Tuning a minibinder against an alphaproteobacterial dehydratase

The target is a dehydratase from Alphaproteobacteria, possibly just one domain of it. The site lies mostly on β-strands, where small hydrophobic side chains sit among acidic residues and arginines.

Target sequence: MTTLRYIEDFAAGETFETGSHTPTEEEALAFARAHDPQSFHVDPAEARRHPIFQGLTLSGFHTIAITHRLIFERDIGHAWGLIGKGLDGLRWRRPVRPGDTLRVRGCVVAVAHEPGQPAGTLDVEIETLNQRDEAVMTFAVSTLVPSRIVLARKRNAA

Starting binder, 93 residues: SRAARVIIRFVLRHVFSRDRDRRRRGWRAFRQNRESLRRFAESFDDAEDRALYEEALRMLEEIDDSGGADNMSEETSEALSRVARRLLRVLER

The two are predicted to dock like this:
Amino acid sequence: MTTLRYIEDFAAGETFETGSHTPTEEEALAFARAHDPQSFHVDPAEARRHPIFQGLTLSGFHTIAITHRLIFERDIGHAWGLIGKGLDGLRWRRPVRPGDTLRVRGCVVAVAHEPGQPAGTLDVEIETLNQRDEAVMTFAVSTLVPSRIVLARKRNAA
Amino acid sequence: SRAARVIIRFVLRHVFSRDRDRRRRGWRAFRQNRESLRRFAESFDDAEDRALYEEALRMLEEIDDSGGADNMSEETSEALSRVARRLLRVLER
């Protein structure tokens, strides 16, 4: 169990790295059949004939889900859990295929908290990397994080 | 460093937004990381790339020192945007 972290516990420039995941073809097909059943994600033969992809690729939304799962499993300790306020600038930079090994790097680029407010915001740049250290997907996420100090005052005043 | 690269990318993508909240987030990231961004200039092997990066930093510092996002004129915004677009291409290589 990780010690819970509040907005006061984060610093701009702070980084983290996750473990990795290697999606299988079975996983890729199951996700795509359920959520993004385009021929180049669900049919290996049609995917091999596709002029751009030339082989089965993961749905881009599957890469998002894997990325979130890896960040969650890293357990960086956010006190209210991972409460996303938004994603900015999402780019799928390279195709992801079954057998690629994905991991994630994150960097807290800004910490915003006005004194007295019960919560603040982290802006975090996320890079999903493959086994060749190439970014396959990038985005920024804003997360809501409580203030330890302000919440302690509210409990004491109540 | 890799942290500085993603930070400057975030800054350059946000400071031109029509959304005031996104602009403020970009300028906050810049202010909170100025030292590491200055050191990042040393990471460029190509002298032209380094000069472009240092120009962008100088422009950002001058704008922030004079009032930040609330005071950026259209002329200043266009000038920074031209430099930023070139620099973002360098950072993507």
């Amino acid at each position: 169990m990780t010690t819970l972290r509040y907005i006061e516990d984060f610093a701009a420039g702070e980084t983290f790295e996750t473990g990795s995941h290697t999606p299988t073809e079975e996983e890729a097909l199951a996700f795509a059949r359920a959520h993004d059943p385009q021929s180049f994600h669900v049919d290996p033969a049609e995917a091999r004939r596709h002029p751009i992809f030339q082989g089965l690729t993961l749905s881009g939304f599957h890469t998002i889900a894997i990325t979130h799962r890896l960040i969650f499993e890293r357990d960086i300790g956010h006190a209210w859990g991972l409460i996303g306020k938004g994603l900015d600038g999402l780019r799928w930079r390279r195709p992801v295929r079954p057998g690629d090994t994905l991991r994630v790097r994150g960097c807290v680029v800004a910490v915003a908290h006005e004194p007295g407010q019960p919560a603040g915001t982290l802006d975090v740049e996320i890079e999903t990397l493959n086994q060749r250290d190439e970014a396959v997907m990038t985005f920024a996420v804003s997360t809501l994080v409580p203030s330890r100090i302000v919440l302690a005052r509210k409990r004491n005043a109540a | 460093s890799r942290a500085a690269r993603v930070i400057i990318r975030f800054v350059l993508r946000h400071v031109f937004s029509r959304d005031r909240d996104r602009r403020r987030r970009g300028w906050r990231a810049f202010r909170q990381n100025r030292e590491s961004l200055r050191r990042f200039a040393e990471s460029f092997d190509d002298a032209e790339d380094r000069a472009l990066y240092e120009e962008a930093l100088r422009m950002l510092e001058e704008i922030d020192d004079s009032g930040g996002a609330d005071n950026m004129s259209e002329e200043t915004s266009e000038a920074l945007s031209r430099v930023a677009r070139r620099l973002l291409r360098v950072l993507e290589r």

All structures and binding changes here are computed, and none is confirmed by experiment.

The binder uses mainly its first two helices. On helix 1, Val6, Ile7 and Phe10 cover the area around target Cys107 and Val109. On helix 2, Arg22 and Arg25 pair with target aspartates, while Gln32 and Asn33 hydrogen-bond to the target backbone. Each round mutates the working design, meaning the best binder so far, and is compared with it.

Round 1. Owing to R25P, the complex is predicted to weaken. Arg25 on helix 2 forms salt bridges with target Asp88 and Asp123 and a hydrogen bond to Ser142. Proline still touches Asp123 but offers no charge or hydrogen-bond donor, and it may also distort the helix.

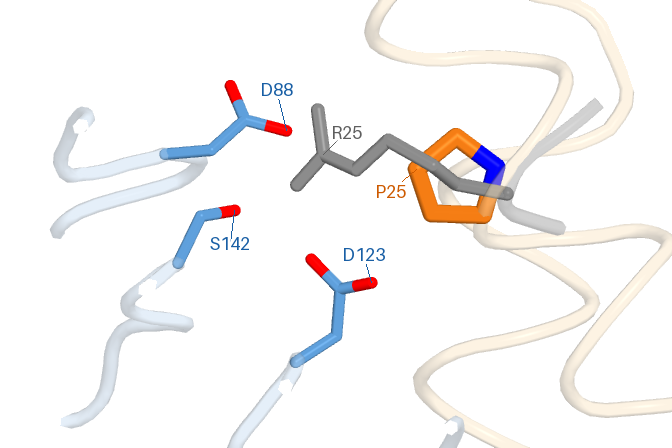
R25P beside target Asp88, Asp123 and Ser142, with the old side chain gray, the new one orange and target residues blue. Dashes in these pictures mark polar contacts in a single prediction; the text follows the consensus of the predictions, so the two can differ.

Round 2. For the F10R/Q32M variant, the interface is predicted to bind far worse. Phe10 normally lies against target Val109, Asp123, Glu125 and Ala140, while Gln32 touches target Ala12 and hydrogen-bonds to the Val111 backbone. The variant has no reliable bound model. Putting a charge on the hydrophobic patch and removing a polar amide are both plausible causes.

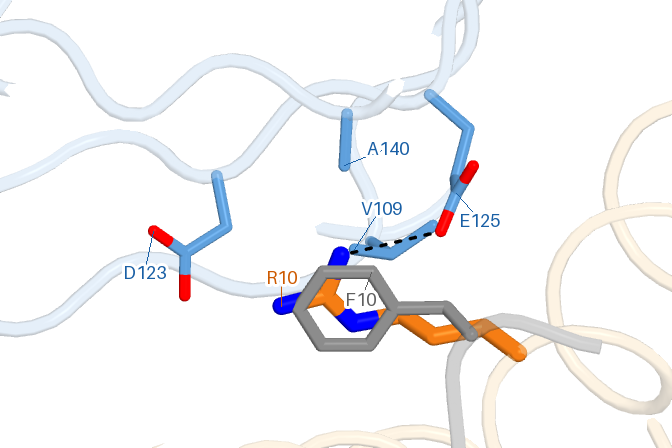
F10R with target Val109, Asp123, Glu125 and Ala140.

Round 3. In the calculations, F10Y/R22K leaves binding about unchanged. Tyr10 keeps the ring against target Val109 and Ala140, though it loses Asp123 and Glu125. Lys22 on helix 2 preserves the salt bridge to target Asp88. Both swaps retain the original chemistry, which probably explains the tolerance. The starting binder stays.

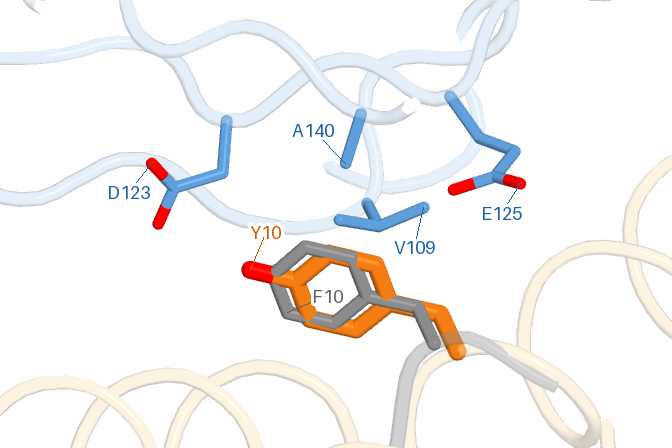
F10Y with target Val109, Asp123, Glu125 and Ala140.

Round 4. The expected effect of R28W/A29W on affinity is strongly detrimental. On helix 2, Arg28 rests on target Ala110 and Ala112, and Ala29 on Val109. No trustworthy complex emerges with the tryptophans. Adjacent bulky rings may not fit where the helix runs so close to the strand, but neither is tested alone.

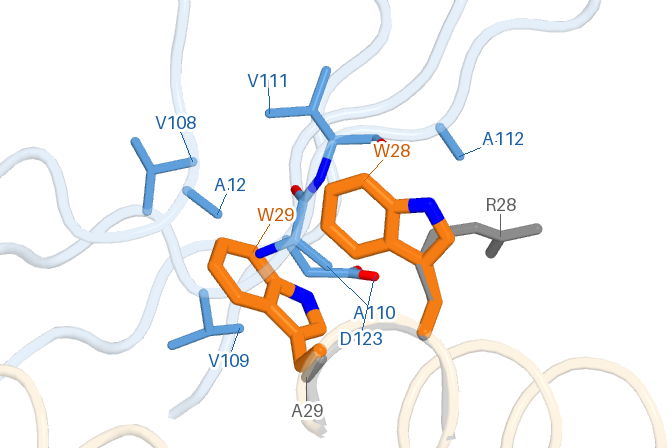
R28W/A29W overlaid on the earlier pose, near target Val109, Ala110 and Ala112.

Round 5. It seems that H14F/R22K, placed in the working design, is favorable to predicted binding. His14 on helix 1 only grazes target Asp88, whereas Phe14 packs against it, and Lys22 keeps the salt bridge to that same aspartate. The closer packing could explain the gain, though the mutations are not separated. Both go into the working design.

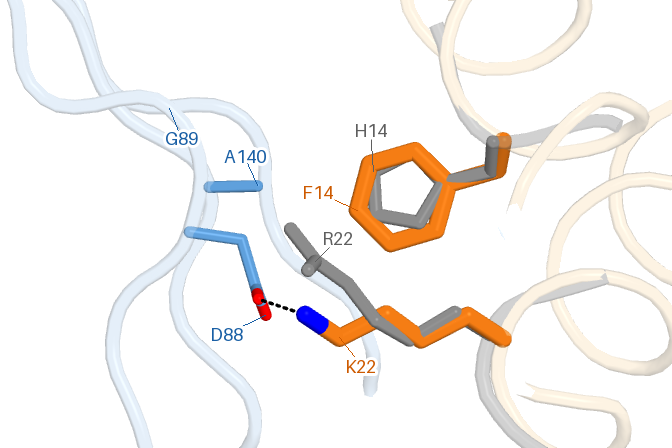
H14F/R22K with target Asp88, Gly89 and Ala140.

Round 6. The effect of R89P on modelled binding is neutral. This helix 4 position makes no lasting contact with the target as either residue, which may be why even proline passes. The mutation is not kept.

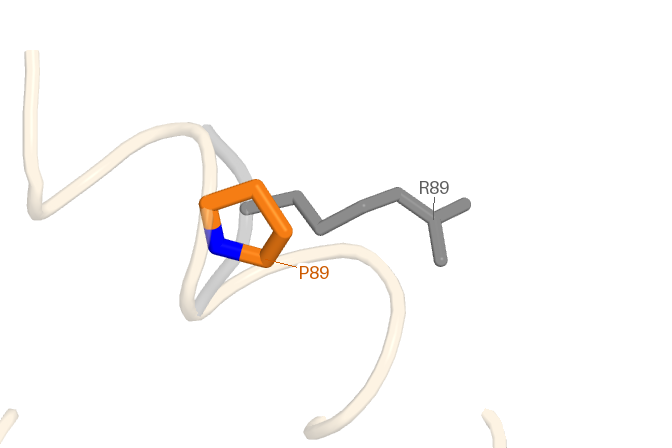
R89P, with no target residue close enough to draw.

Round 7. With K22R/Q32I, the computed complex weakens sharply. Arg22 retains the salt bridge to target Asp88 and adds packing. Ile32 touches target Ala110 but gives up Ala12 and the hydrogen bond to the Val111 backbone, which its side chain cannot make. Since arginine already serves at position 22 in the starting binder, Q32I is the likelier cause.

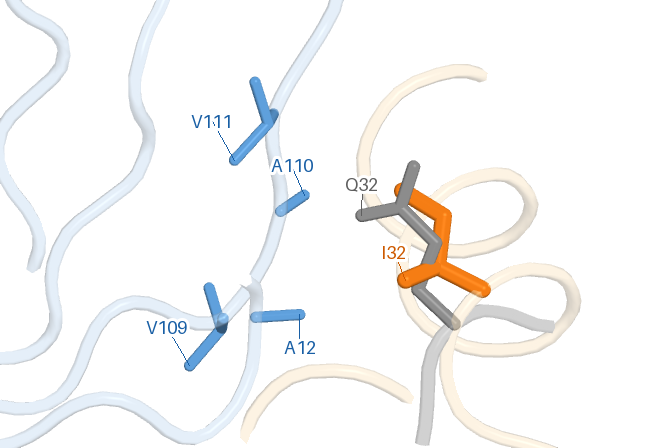
Q32I with target Ala12, Val109, Ala110 and Val111.

Round 8. For F10L/K22M, the modelled interface binds far worse. Leu10 reaches target Val109 and Glu125 but not Asp123 or Ala140. Uncharged Met22 cannot form the salt bridge to target Asp88, and binder Phe14 loses its contact there too. Both packing and charge pairing suffer, so this round alone cannot divide the blame.

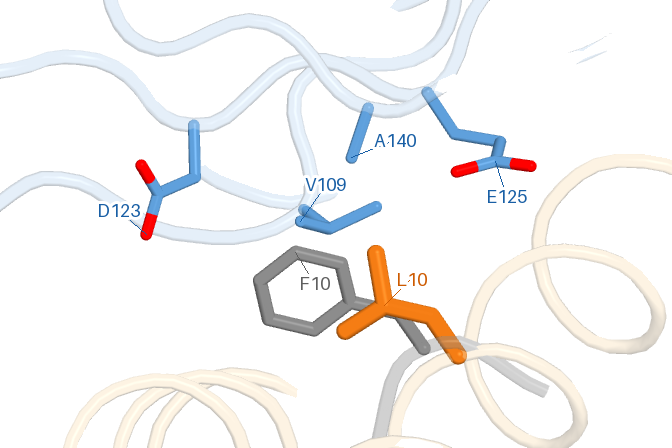
F10L with target Val109, Asp123, Glu125 and Ala140.

Round 9. R28Y is predicted to weaken binding. Tyr28 holds on to target Ala112 but loses Ala110, and binder Arg25 drops its salt bridge to target Asp88. Arginine's long, flexible chain may follow this strand better than a rigid ring.

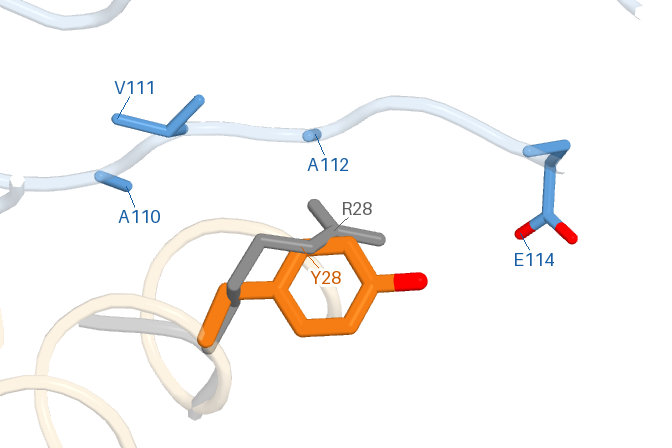
R28Y with target Ala110, Val111, Ala112 and Glu114.

Round 10. For F10L alone, the expected effect on affinity is strongly detrimental. Of the target residues under Phe10, leucine keeps only Val109, and binder Gln32 also slips off target Ala12. This mutation is enough to account for a loss like that in round 8. Hydrophobicity alone seems insufficient here, and the patch probably needs a broad, flat ring.

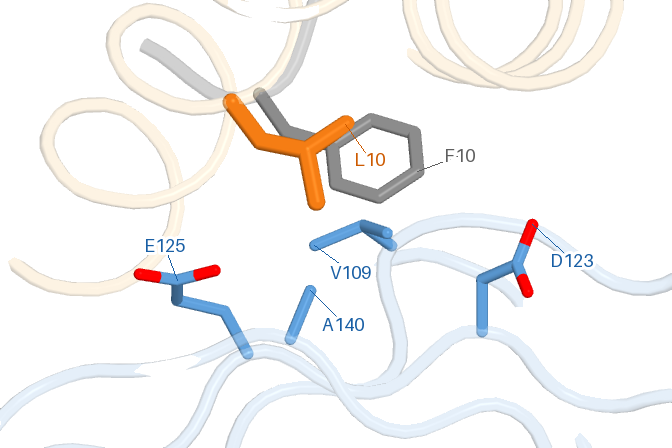
The single mutation F10L with target Val109, Asp123, Glu125 and Ala140.

Round 11. Placed in the working design, F14L/R28Q looks very unfavorable to predicted binding. Leu14 no longer packs against target Asp88. Gln28 gains a hydrogen bond to the target's Val111 backbone but leaves Ala110 and Ala112. The new bond apparently fails to repay the lost packing, and either position could contribute.

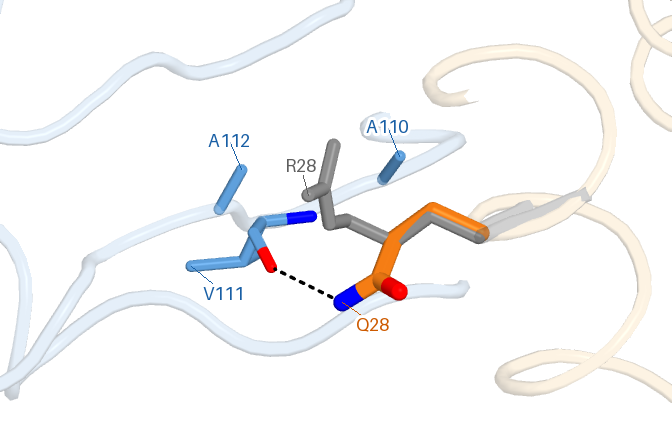
R28Q with target Ala110, Val111 and Ala112.

Round 12. The computed effect of R2S on binding is neutral. Arg2, at the start of helix 1, lies against target Arg105 and in this design forms a salt bridge with Glu127. Serine makes no steady contact. Perhaps arginine's attraction to the glutamate is offset by repulsion from Arg105, so removing it costs little. Arg2 stays in the working design.

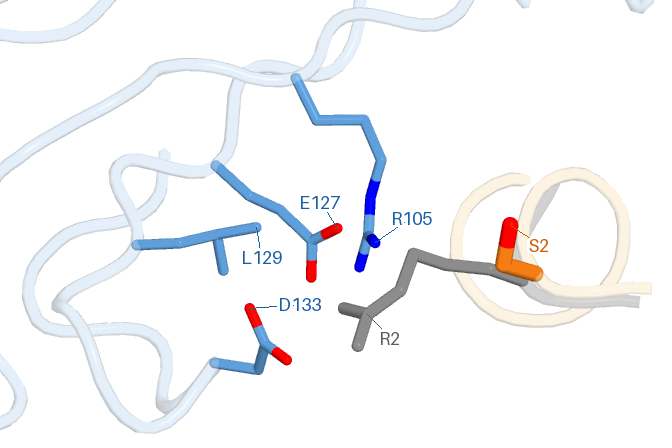
R2S with target Arg105, Glu127, Leu129 and Asp133.

Round 13. With R9Q/F14N, the complex is expected to hold about as well as before. Gln9 on helix 1 loses the salt bridges to target Glu125 and Glu127, but also escapes the like charge of Arg93. Asn14 loses the packing on target Asp88. The contacts do not fully explain this tolerance, which casts doubt on how much Phe14 matters. Neither mutation is kept.

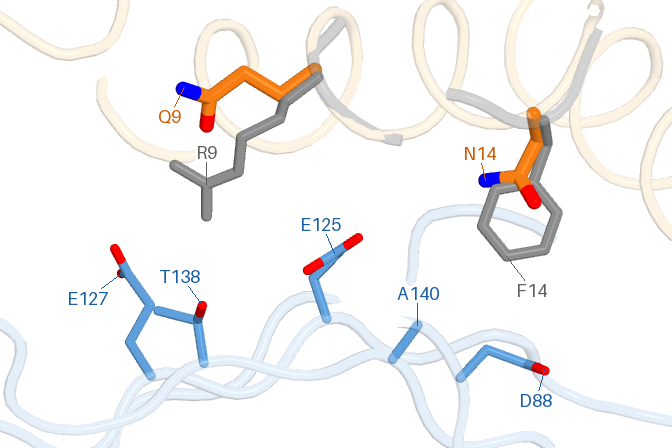
R9Q/F14N with target Asp88, Glu125, Glu127, Thr138 and Ala140.

Round 14. For the F10P/K22R variant, the interface is predicted to bind far worse. Pro10 touches only target Glu125, abandoning Val109, Asp123 and Ala140, and it may bend helix 1. Arg22 still pairs with target Asp88, so the proline is the likelier cause.

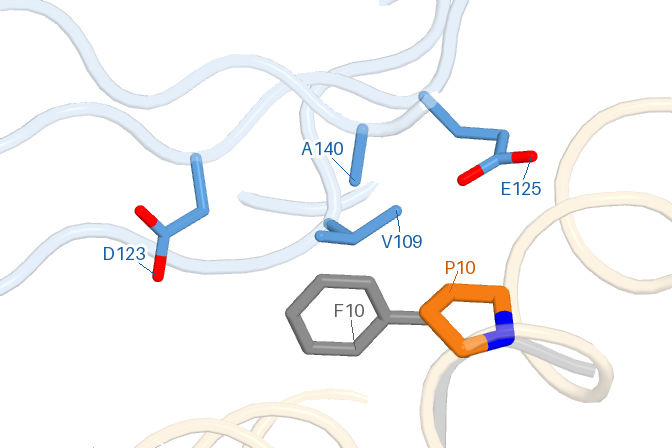
F10P with target Val109, Asp123, Glu125 and Ala140.

Round 15. In the calculations, R2F strengthens binding. Phe2 keeps contact with target Arg105 and Glu127 and spreads onto Thr15, Gly106 and Cys107. Glycine has no side chain, which presumably leaves room for the ring. Since serine also removes the charge yet gains nothing, the added packing is the likely benefit. R2F joins the working design.

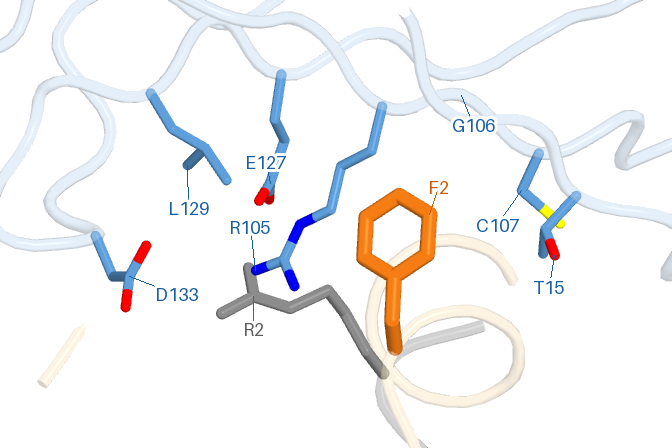
R2F with target residues including Thr15, Arg105, Gly106, Cys107 and Glu127.

Round 16. For E92D, no real effect on affinity is expected. Glu92 on helix 4 pairs with target Arg93 in the starting model but by now only brushes it. The shorter aspartate does the same, and it is not kept.

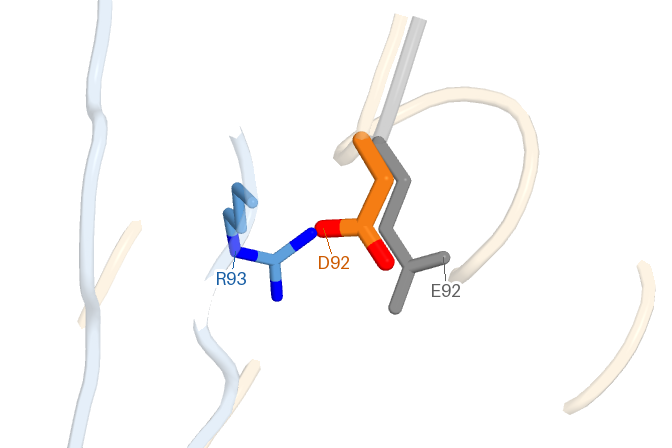
E92D with target Arg93.

Round 17. R38E seems inconsequential for predicted binding. The position is on helix 2, but neither side chain has a stable contact with the target, which probably explains why reversing the charge matters so little. The working design is unchanged.

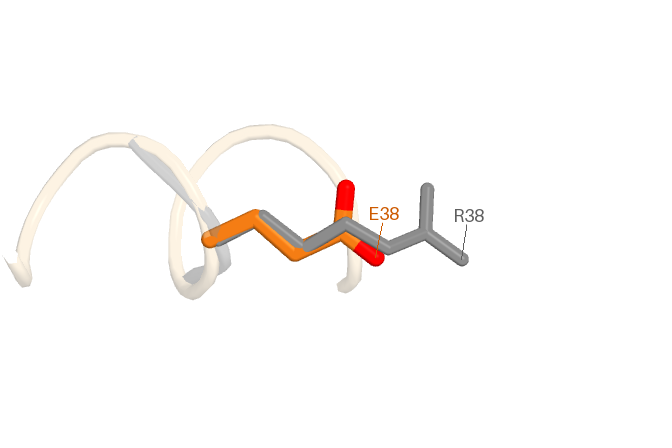
R38E, with no target residue near enough to show.

The best design overall is the round 15 binder, carrying R2F/H14F/R22K. Its interface is modelled with confidence, and it is predicted to bind better than the starting binder.

Final sequence: SFAARVIIRFVLRFVFSRDRDKRRRGWRAFRQNRESLRRFAESFDDAEDRALYEEALRMLEEIDDSGGADNMSEETSEALSRVARRLLRVLER

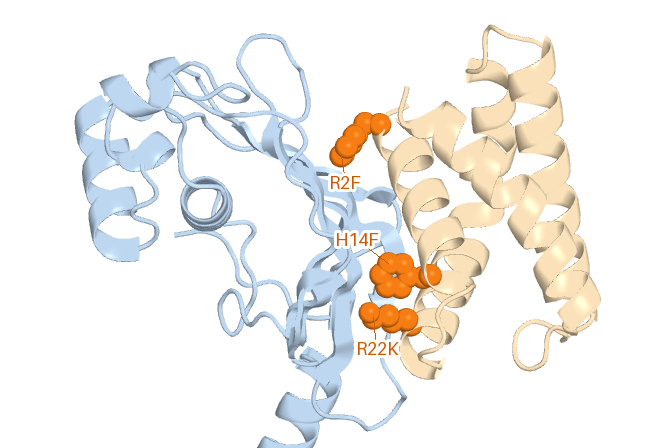
The final complex, with the target pale blue, the binder pale orange and the side chains that differ from the start as orange spheres.

For this target, the predictions favor aromatic rings on helix 1. Binder position 10 needs one over target Val109 and Ala140, with phenylalanine preferred to leucine and tyrosine apparently tolerated. Phenylalanine at position 2 adds packing around target Gly106 and Cys107. Phe14 may help beside target Asp88, although that evidence is mixed.

On helix 2, they favor Arg25 facing target Asp88 and Asp123, and Arg28 along target Ala110 and Ala112. Paired mutations also suggest keeping Ala29 small and Gln32 available to hydrogen-bond to the target backbone. Either lysine or arginine at position 22 maintains the salt bridge to target Asp88.

The modelled results argue against proline within the binding face, non-aromatic residues at position 10, bulky rings at 28 and 29, and hydrophobic replacements for Gln32. The changes tried at binder positions 38, 89 and 92 make little predicted difference.